The starting design is an 89-residue helical minibinder set against a DUF982 domain-containing protein from Rhizobiaceae.

Starting binder: MSEAERLYRLAFKLVKQGKLDEAIKALKESAKKDEEFETYAKLNIFVLEESKKGKTEEEIKEELKRRGLFAEEYWNSLKEAIELVKAAQ

Target: MPNAKWSEPVEIEFDNAGSRTVRGPFDALIYLHDMWPRRTGAKFVRASNACKGAVEGRVSLETAREDFLAAAAEARLTTH

The binder's first and third helices meet the target helix that carries Ala42, Val45 and Arg46, while its fifth helix lies along the target loop around Arg39. All structures and binding outcomes here are computer predictions, not measurements. Each step alters the baseline, meaning the best design so far.

## Step 1: Position 40

The binder's Tyr40, in helix 3, rests against target Phe44 and Val45. What follows from changing tyrosine 40 to proline?

The variant ranks far lower and is set aside. It has no reliable pose, plausibly because proline both removes the aromatic surface and disturbs the helix.

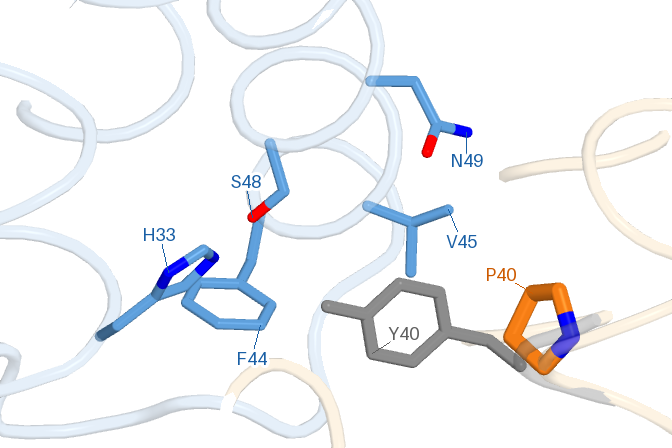
Tyrosine 40 to proline, overlaid on the baseline pose, with the old side chain gray, the new one orange, and target residues including Phe44 and Val45 blue. In every panel, a dashed line is a polar contact in that particular model; the description keeps to bonds found in a majority of the models.

## Step 2: Position 77

In binder helix 5, Ser77 hydrogen bonds to the backbone of target Arg39. How does serine 77 to asparagine fare?

Predicted binding is greatly reduced, so serine stays. No dependable pose emerges; the amide may fit poorly against the loop in this particular baseline.

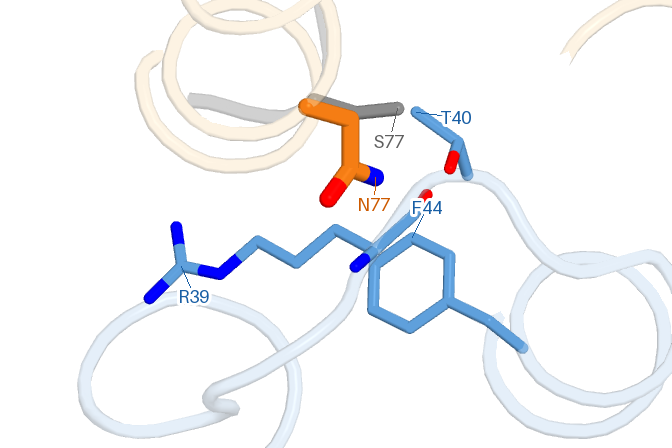
Serine 77 to asparagine, overlaid on the baseline pose beside target Arg39, Thr40 and Phe44.

## Step 3: Position 35

The binder's Glu35, in helix 3, has no lasting contact with the target. Does changing glutamate 35 to serine matter?

It ranks higher and becomes the baseline. Ser35 makes no steady contact either, although binder Ser77 now also packs against target Arg39. The contacts offer no direct explanation for the gain.

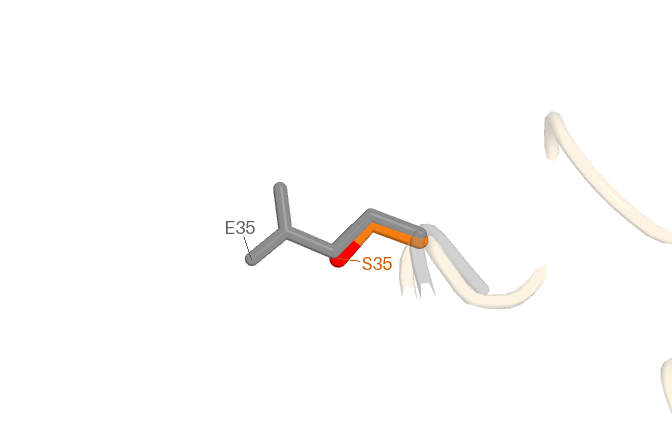
Glutamate 35 to serine, with no target residue near enough to draw.

## Step 4: Positions 8 and 12

On binder helix 1, Tyr8 covers target Gly41, Ala42 and Val45, and Phe12 lies against target Thr40. What happens with tyrosine 8 to glutamine plus phenylalanine 12 to methionine?

The pair is predicted to be very damaging and is dropped. The binder cannot be placed with confidence. Flexible chains probably cover these small target residues less well than broad rings do, though either replacement could be responsible.

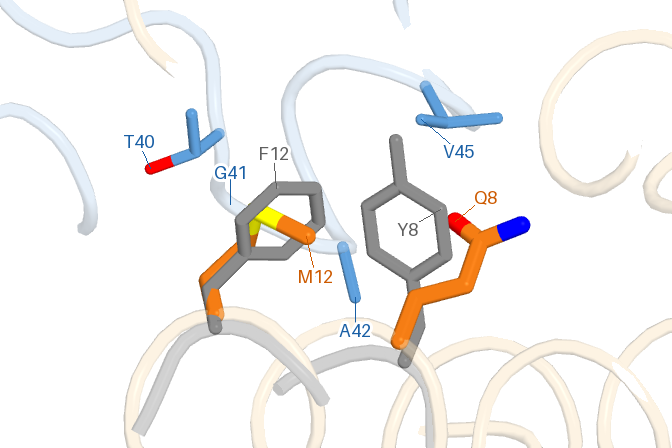
Tyrosine 8 to glutamine and phenylalanine 12 to methionine, overlaid on the baseline pose near target Thr40, Gly41, Ala42 and Val45.

## Step 5: Position 77

The binder's Ser77 now both packs against target Arg39 and bonds to its backbone. What does serine 77 to glutamine do?

It is expected to reduce affinity sharply, and the baseline stands. With no trustworthy pose to inspect, a poor fit in the present sequence context is only a guess.

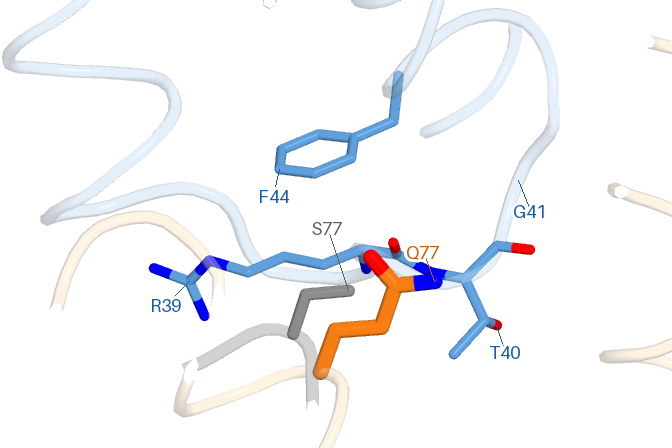
Serine 77 to glutamine, overlaid on the baseline pose near target Arg39, Thr40 and Phe44.

## Step 6: Position 5

Glu5, in binder helix 1, lies against target Ala42, Lys43 and Arg46, forming salt bridges with the lysine and arginine. How does glutamate 5 to aspartate compare?

This variant ranks far below the baseline and is discarded, with no convincing pose. Aspartate keeps the charge but is one carbon shorter, which suggests that reach matters here.

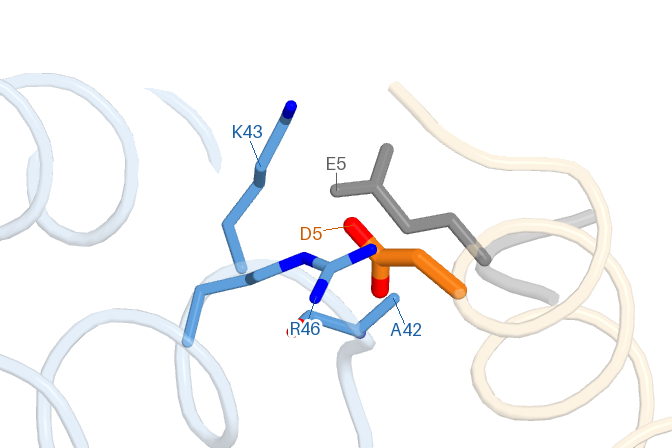
Glutamate 5 to aspartate, overlaid on the baseline pose by target Ala42, Lys43 and Arg46.

## Step 7: Positions 40 and 81

Binder Tyr40 meets target Phe44 and Val45, while Ala81, in binder helix 5, has no steady partner on the target. What comes of tyrosine 40 to phenylalanine with alanine 81 to aspartate?

Predicted binding falls steeply, and neither is kept. The pose is uncertain. The lost hydroxyl may matter, or aspartate may destabilize helix 5, but this step cannot separate the two.

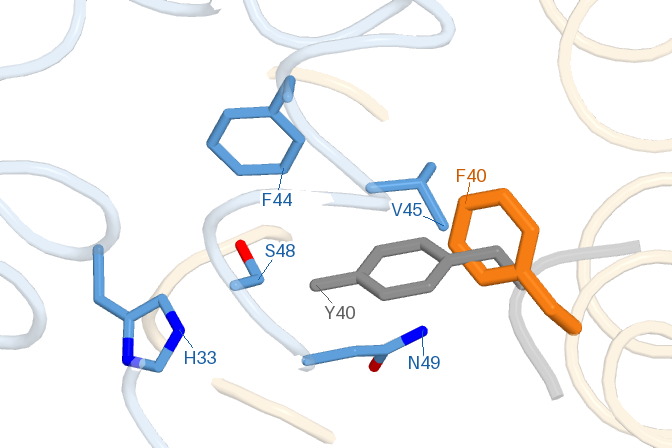
Tyrosine 40 to phenylalanine, overlaid on the baseline pose near target His33, Phe44 and Val45.

## Step 8: Position 84

Leu84, in binder helix 5, only grazes target Thr40. Where does leucine 84 to isoleucine rank?

It ranks lower, so leucine remains. Ile84 brushes Thr40 just as lightly, and binder Glu80 gains hydrogen bonds to that threonine. However, target Arg46 loses its hydrogen bond with binder Ser2 and its salt bridge with binder Asp34. Those losses may outweigh the gain at the loop.

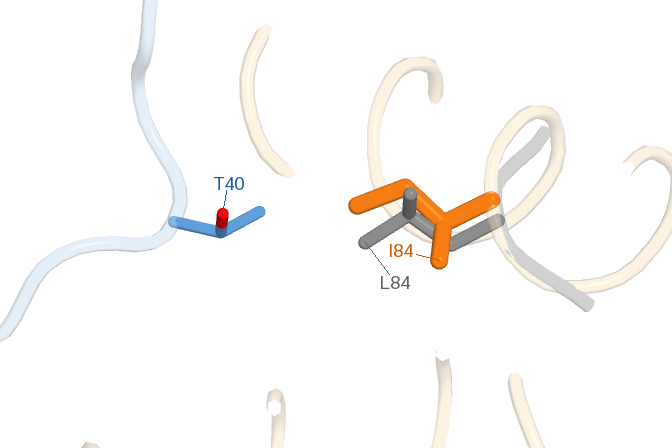
Leucine 84 to isoleucine beside target Thr40.

## Step 9: Position 77

Binder Ser77 still leans on target Arg39 and hydrogen bonds to its backbone. What is the effect of serine 77 to alanine?

Predicted binding is improved, and Ala77 joins the baseline. The hydrogen bond disappears while the packing against Arg39 remains. Alanine favors helices and has no hydroxyl to strip of water, which may more than repay the lost bond.

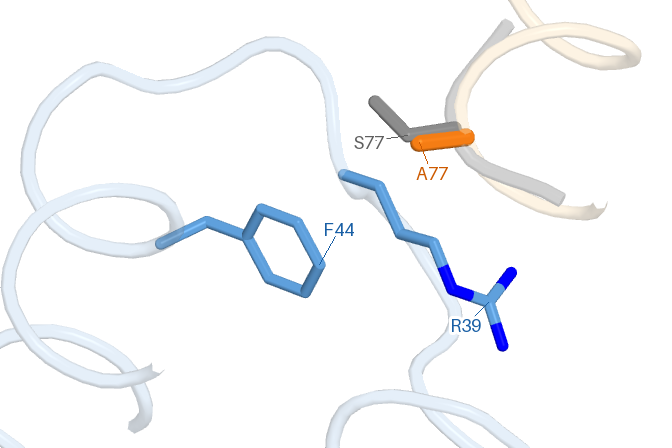
Serine 77 to alanine beside target Arg39 and Phe44.

## Step 10: Positions 9 and 12

In binder helix 1, Arg9 just skims target Ala42, and Phe12 sits against target Thr40. How do arginine 9 to isoleucine and phenylalanine 12 to valine fare together?

They are expected to reduce affinity greatly and are not carried forward. No reliable pose results. Both new side chains branch near the backbone, which helices tend to disfavor, and valine may fall short of Thr40; their separate effects are unknown.

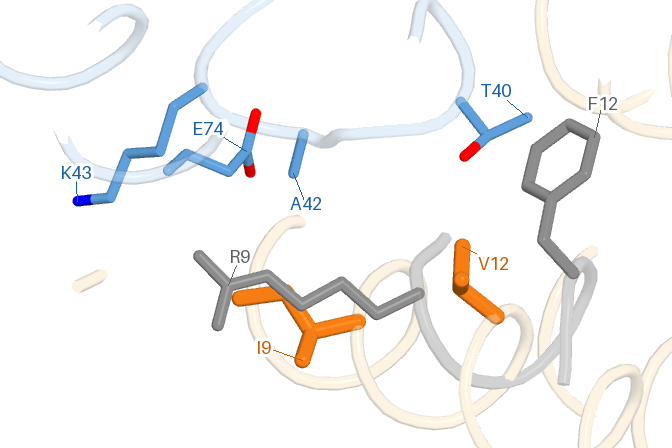
Arginine 9 to isoleucine and phenylalanine 12 to valine, with target Thr40, Ala42, Lys43 and Glu74.

## Step 11: Positions 9 and 36

Binder Arg9 has only slight contact with target Ala42. Glu36, in binder helix 3, forms a salt bridge with target Arg46 and meets target Asn49 through packing and a backbone hydrogen bond. What about arginine 9 to asparagine with glutamate 36 to aspartate?

The pair is predicted to be advantageous, and both enter the baseline. Asn9 hydrogen bonds to the backbone of Ala42. Asp36 keeps the glutamate's contacts and adds a hydrogen bond to Asn49, while binder Glu80 stops packing against target Thr40. The shorter side chains seem to position their polar groups well, though neither can be credited alone.

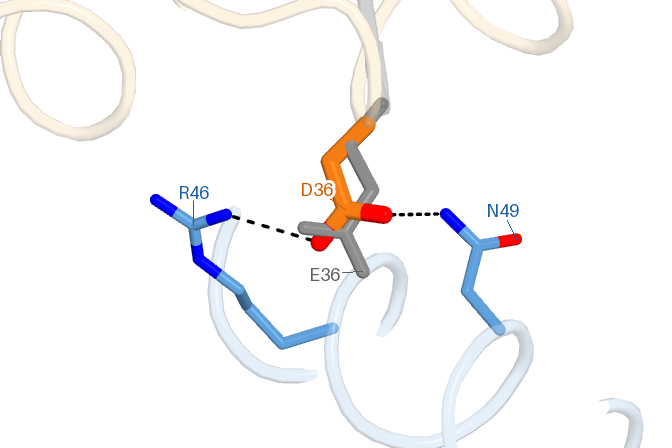
Glutamate 36 to aspartate beside target Arg46 and Asn49.

## Step 12: Position 5

Binder Glu5 still touches target Ala42 and pairs with the charges of Lys43 and Arg46. What does glutamate 5 to tryptophan bring?

The design ranks far lower, leaving the baseline as it is. Its placement is unresolved. The bulky ring cannot form the salt bridges and may also crowd the target helix.

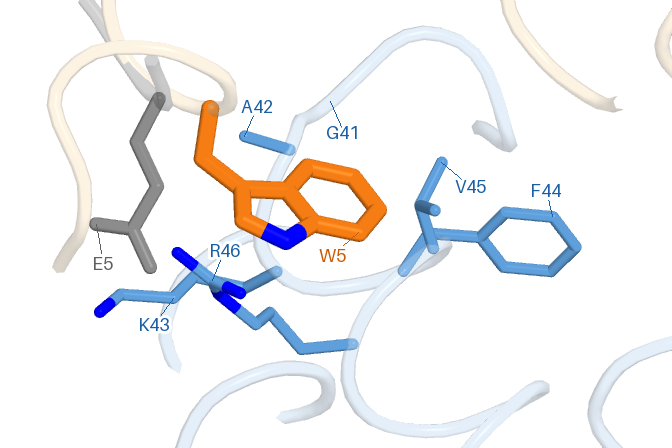
Glutamate 5 to tryptophan, overlaid on the baseline pose along target Gly41 through Arg46.

## Step 13: Positions 5 and 80

Binder Glu5 pairs with target Lys43 and Arg46. Glu80, in binder helix 5, lies against target Arg38 and Arg39, forming a salt bridge with Arg39 and a hydrogen bond to its backbone. What follows from glutamate 5 to lysine plus glutamate 80 to arginine?

Predicted binding is severely reduced, so both glutamates stay. No credible pose appears. Each replacement puts a positive charge opposite positive target residues, making repulsion a likely cause, although the share of each is unknown.

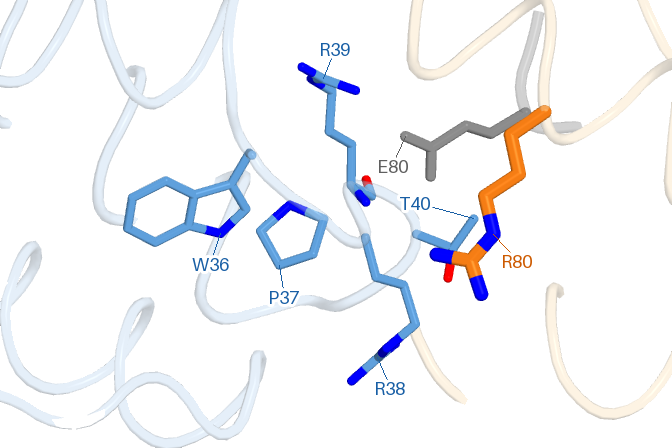
Glutamate 80 to arginine, overlaid on the baseline pose along target Trp36 through Thr40.

## Step 14: Position 77

Binder Ala77 nestles against target Arg39. How does alanine 77 to glutamine fare in this baseline?

It is predicted to be tolerated, ranking about the same, and alanine is retained. Gln77 reaches target Phe44 as well as Arg39. Binder Glu80 regains its packing against target Thr40 but loses its salt bridge with Arg39, so the changes may cancel. Glutamine ranks far lower in step 5, which suggests that its effect depends on the rest of the binder.

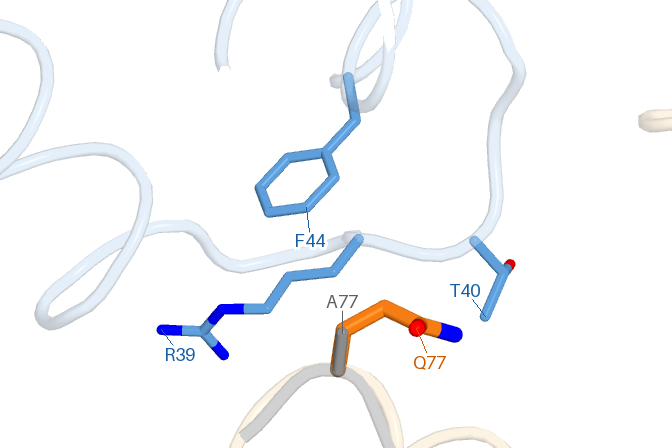
Alanine 77 to glutamine beside target Arg39, Thr40 and Phe44.

## Step 15: Position 40

The ring of binder Tyr40 lies on target Phe44 and Val45. What results from tyrosine 40 to arginine?

The replacement is predicted to be highly damaging and is left out. Arg40 finds no steady contact, and binder Asp36 loses a hydrogen bond to target Asn49. A flexible, charged side chain probably suits this hydrophobic patch poorly.

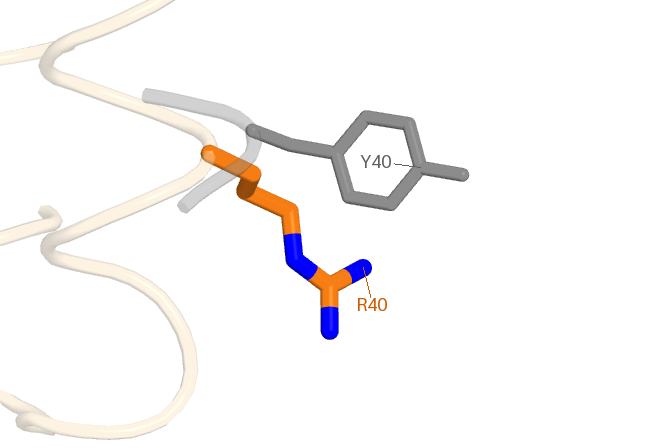
Tyrosine 40 to arginine, with the old binder overlaid on the new pose and no target residue near enough to draw.

## Step 16: Position 5

Binder Glu5 rests on target Ala42 and forms salt bridges with Lys43 and Arg46. Where does glutamate 5 to histidine land?

Far below the baseline, which keeps its glutamate. The variant has no dependable pose. Histidine is mostly neutral and presumably cannot replace the attraction between opposite charges.

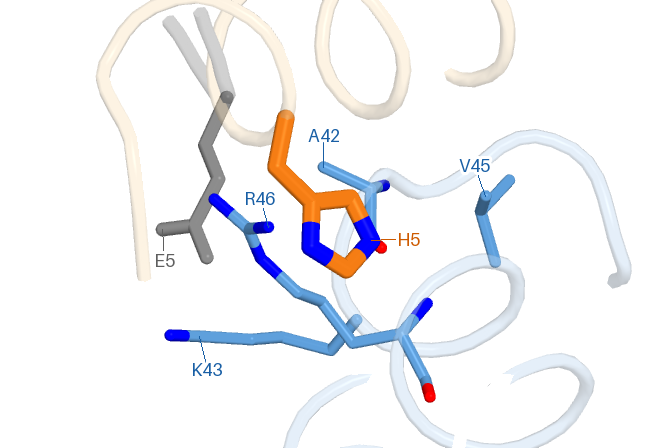
Glutamate 5 to histidine, overlaid on the baseline pose near target Ala42, Lys43, Val45 and Arg46.

## What the target asks of a binder

The best design overall comes from step 11 and ranks far higher than the start, with a confidently predicted interface. It carries arginine 9 to asparagine, glutamate 35 to serine, glutamate 36 to aspartate and serine 77 to alanine.

Final binder: MSEAERLYNLAFKLVKQGKLDEAIKALKESAKKDSDFETYAKLNIFVLEESKKGKTEEEIKEELKRRGLFAEEYWNALKEAIELVKAAQ

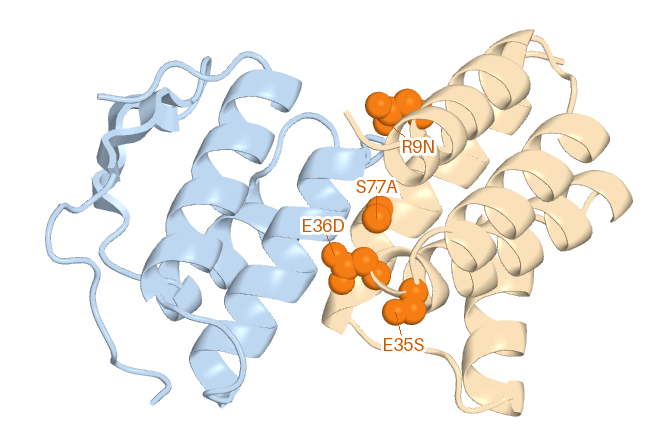
The final complex, with the target pale blue, the binder pale orange and the side chains that differ from the start as orange spheres.

The predictions favor acidic binder residues facing the target's positive charges. Binder Glu5 meets Lys43 and Arg46, binder Asp34 and Asp36 also meet Arg46, binder Glu73 meets Lys52, and binder Glu80 meets Arg39. Position 5 appears to need both the charge and the length of glutamate.

They also favor keeping the binder's aromatic Tyr8, Phe12, Phe37 and Tyr40 over the target stretch from Thr40 to Arg46, although Phe37 is untested and positions 8 and 12 change only in paired replacements. Elsewhere on the binder, short side chains do well: alanine at 77, serine at 35, and asparagine at 9 together with aspartate at 36.

On the binder, the predictions argue against replacing Glu5, putting proline or arginine at 40, or putting isoleucine at 84. The paired replacements add a more tentative warning against giving up the rings of helix 1 or turning positive charges toward the target's arginines.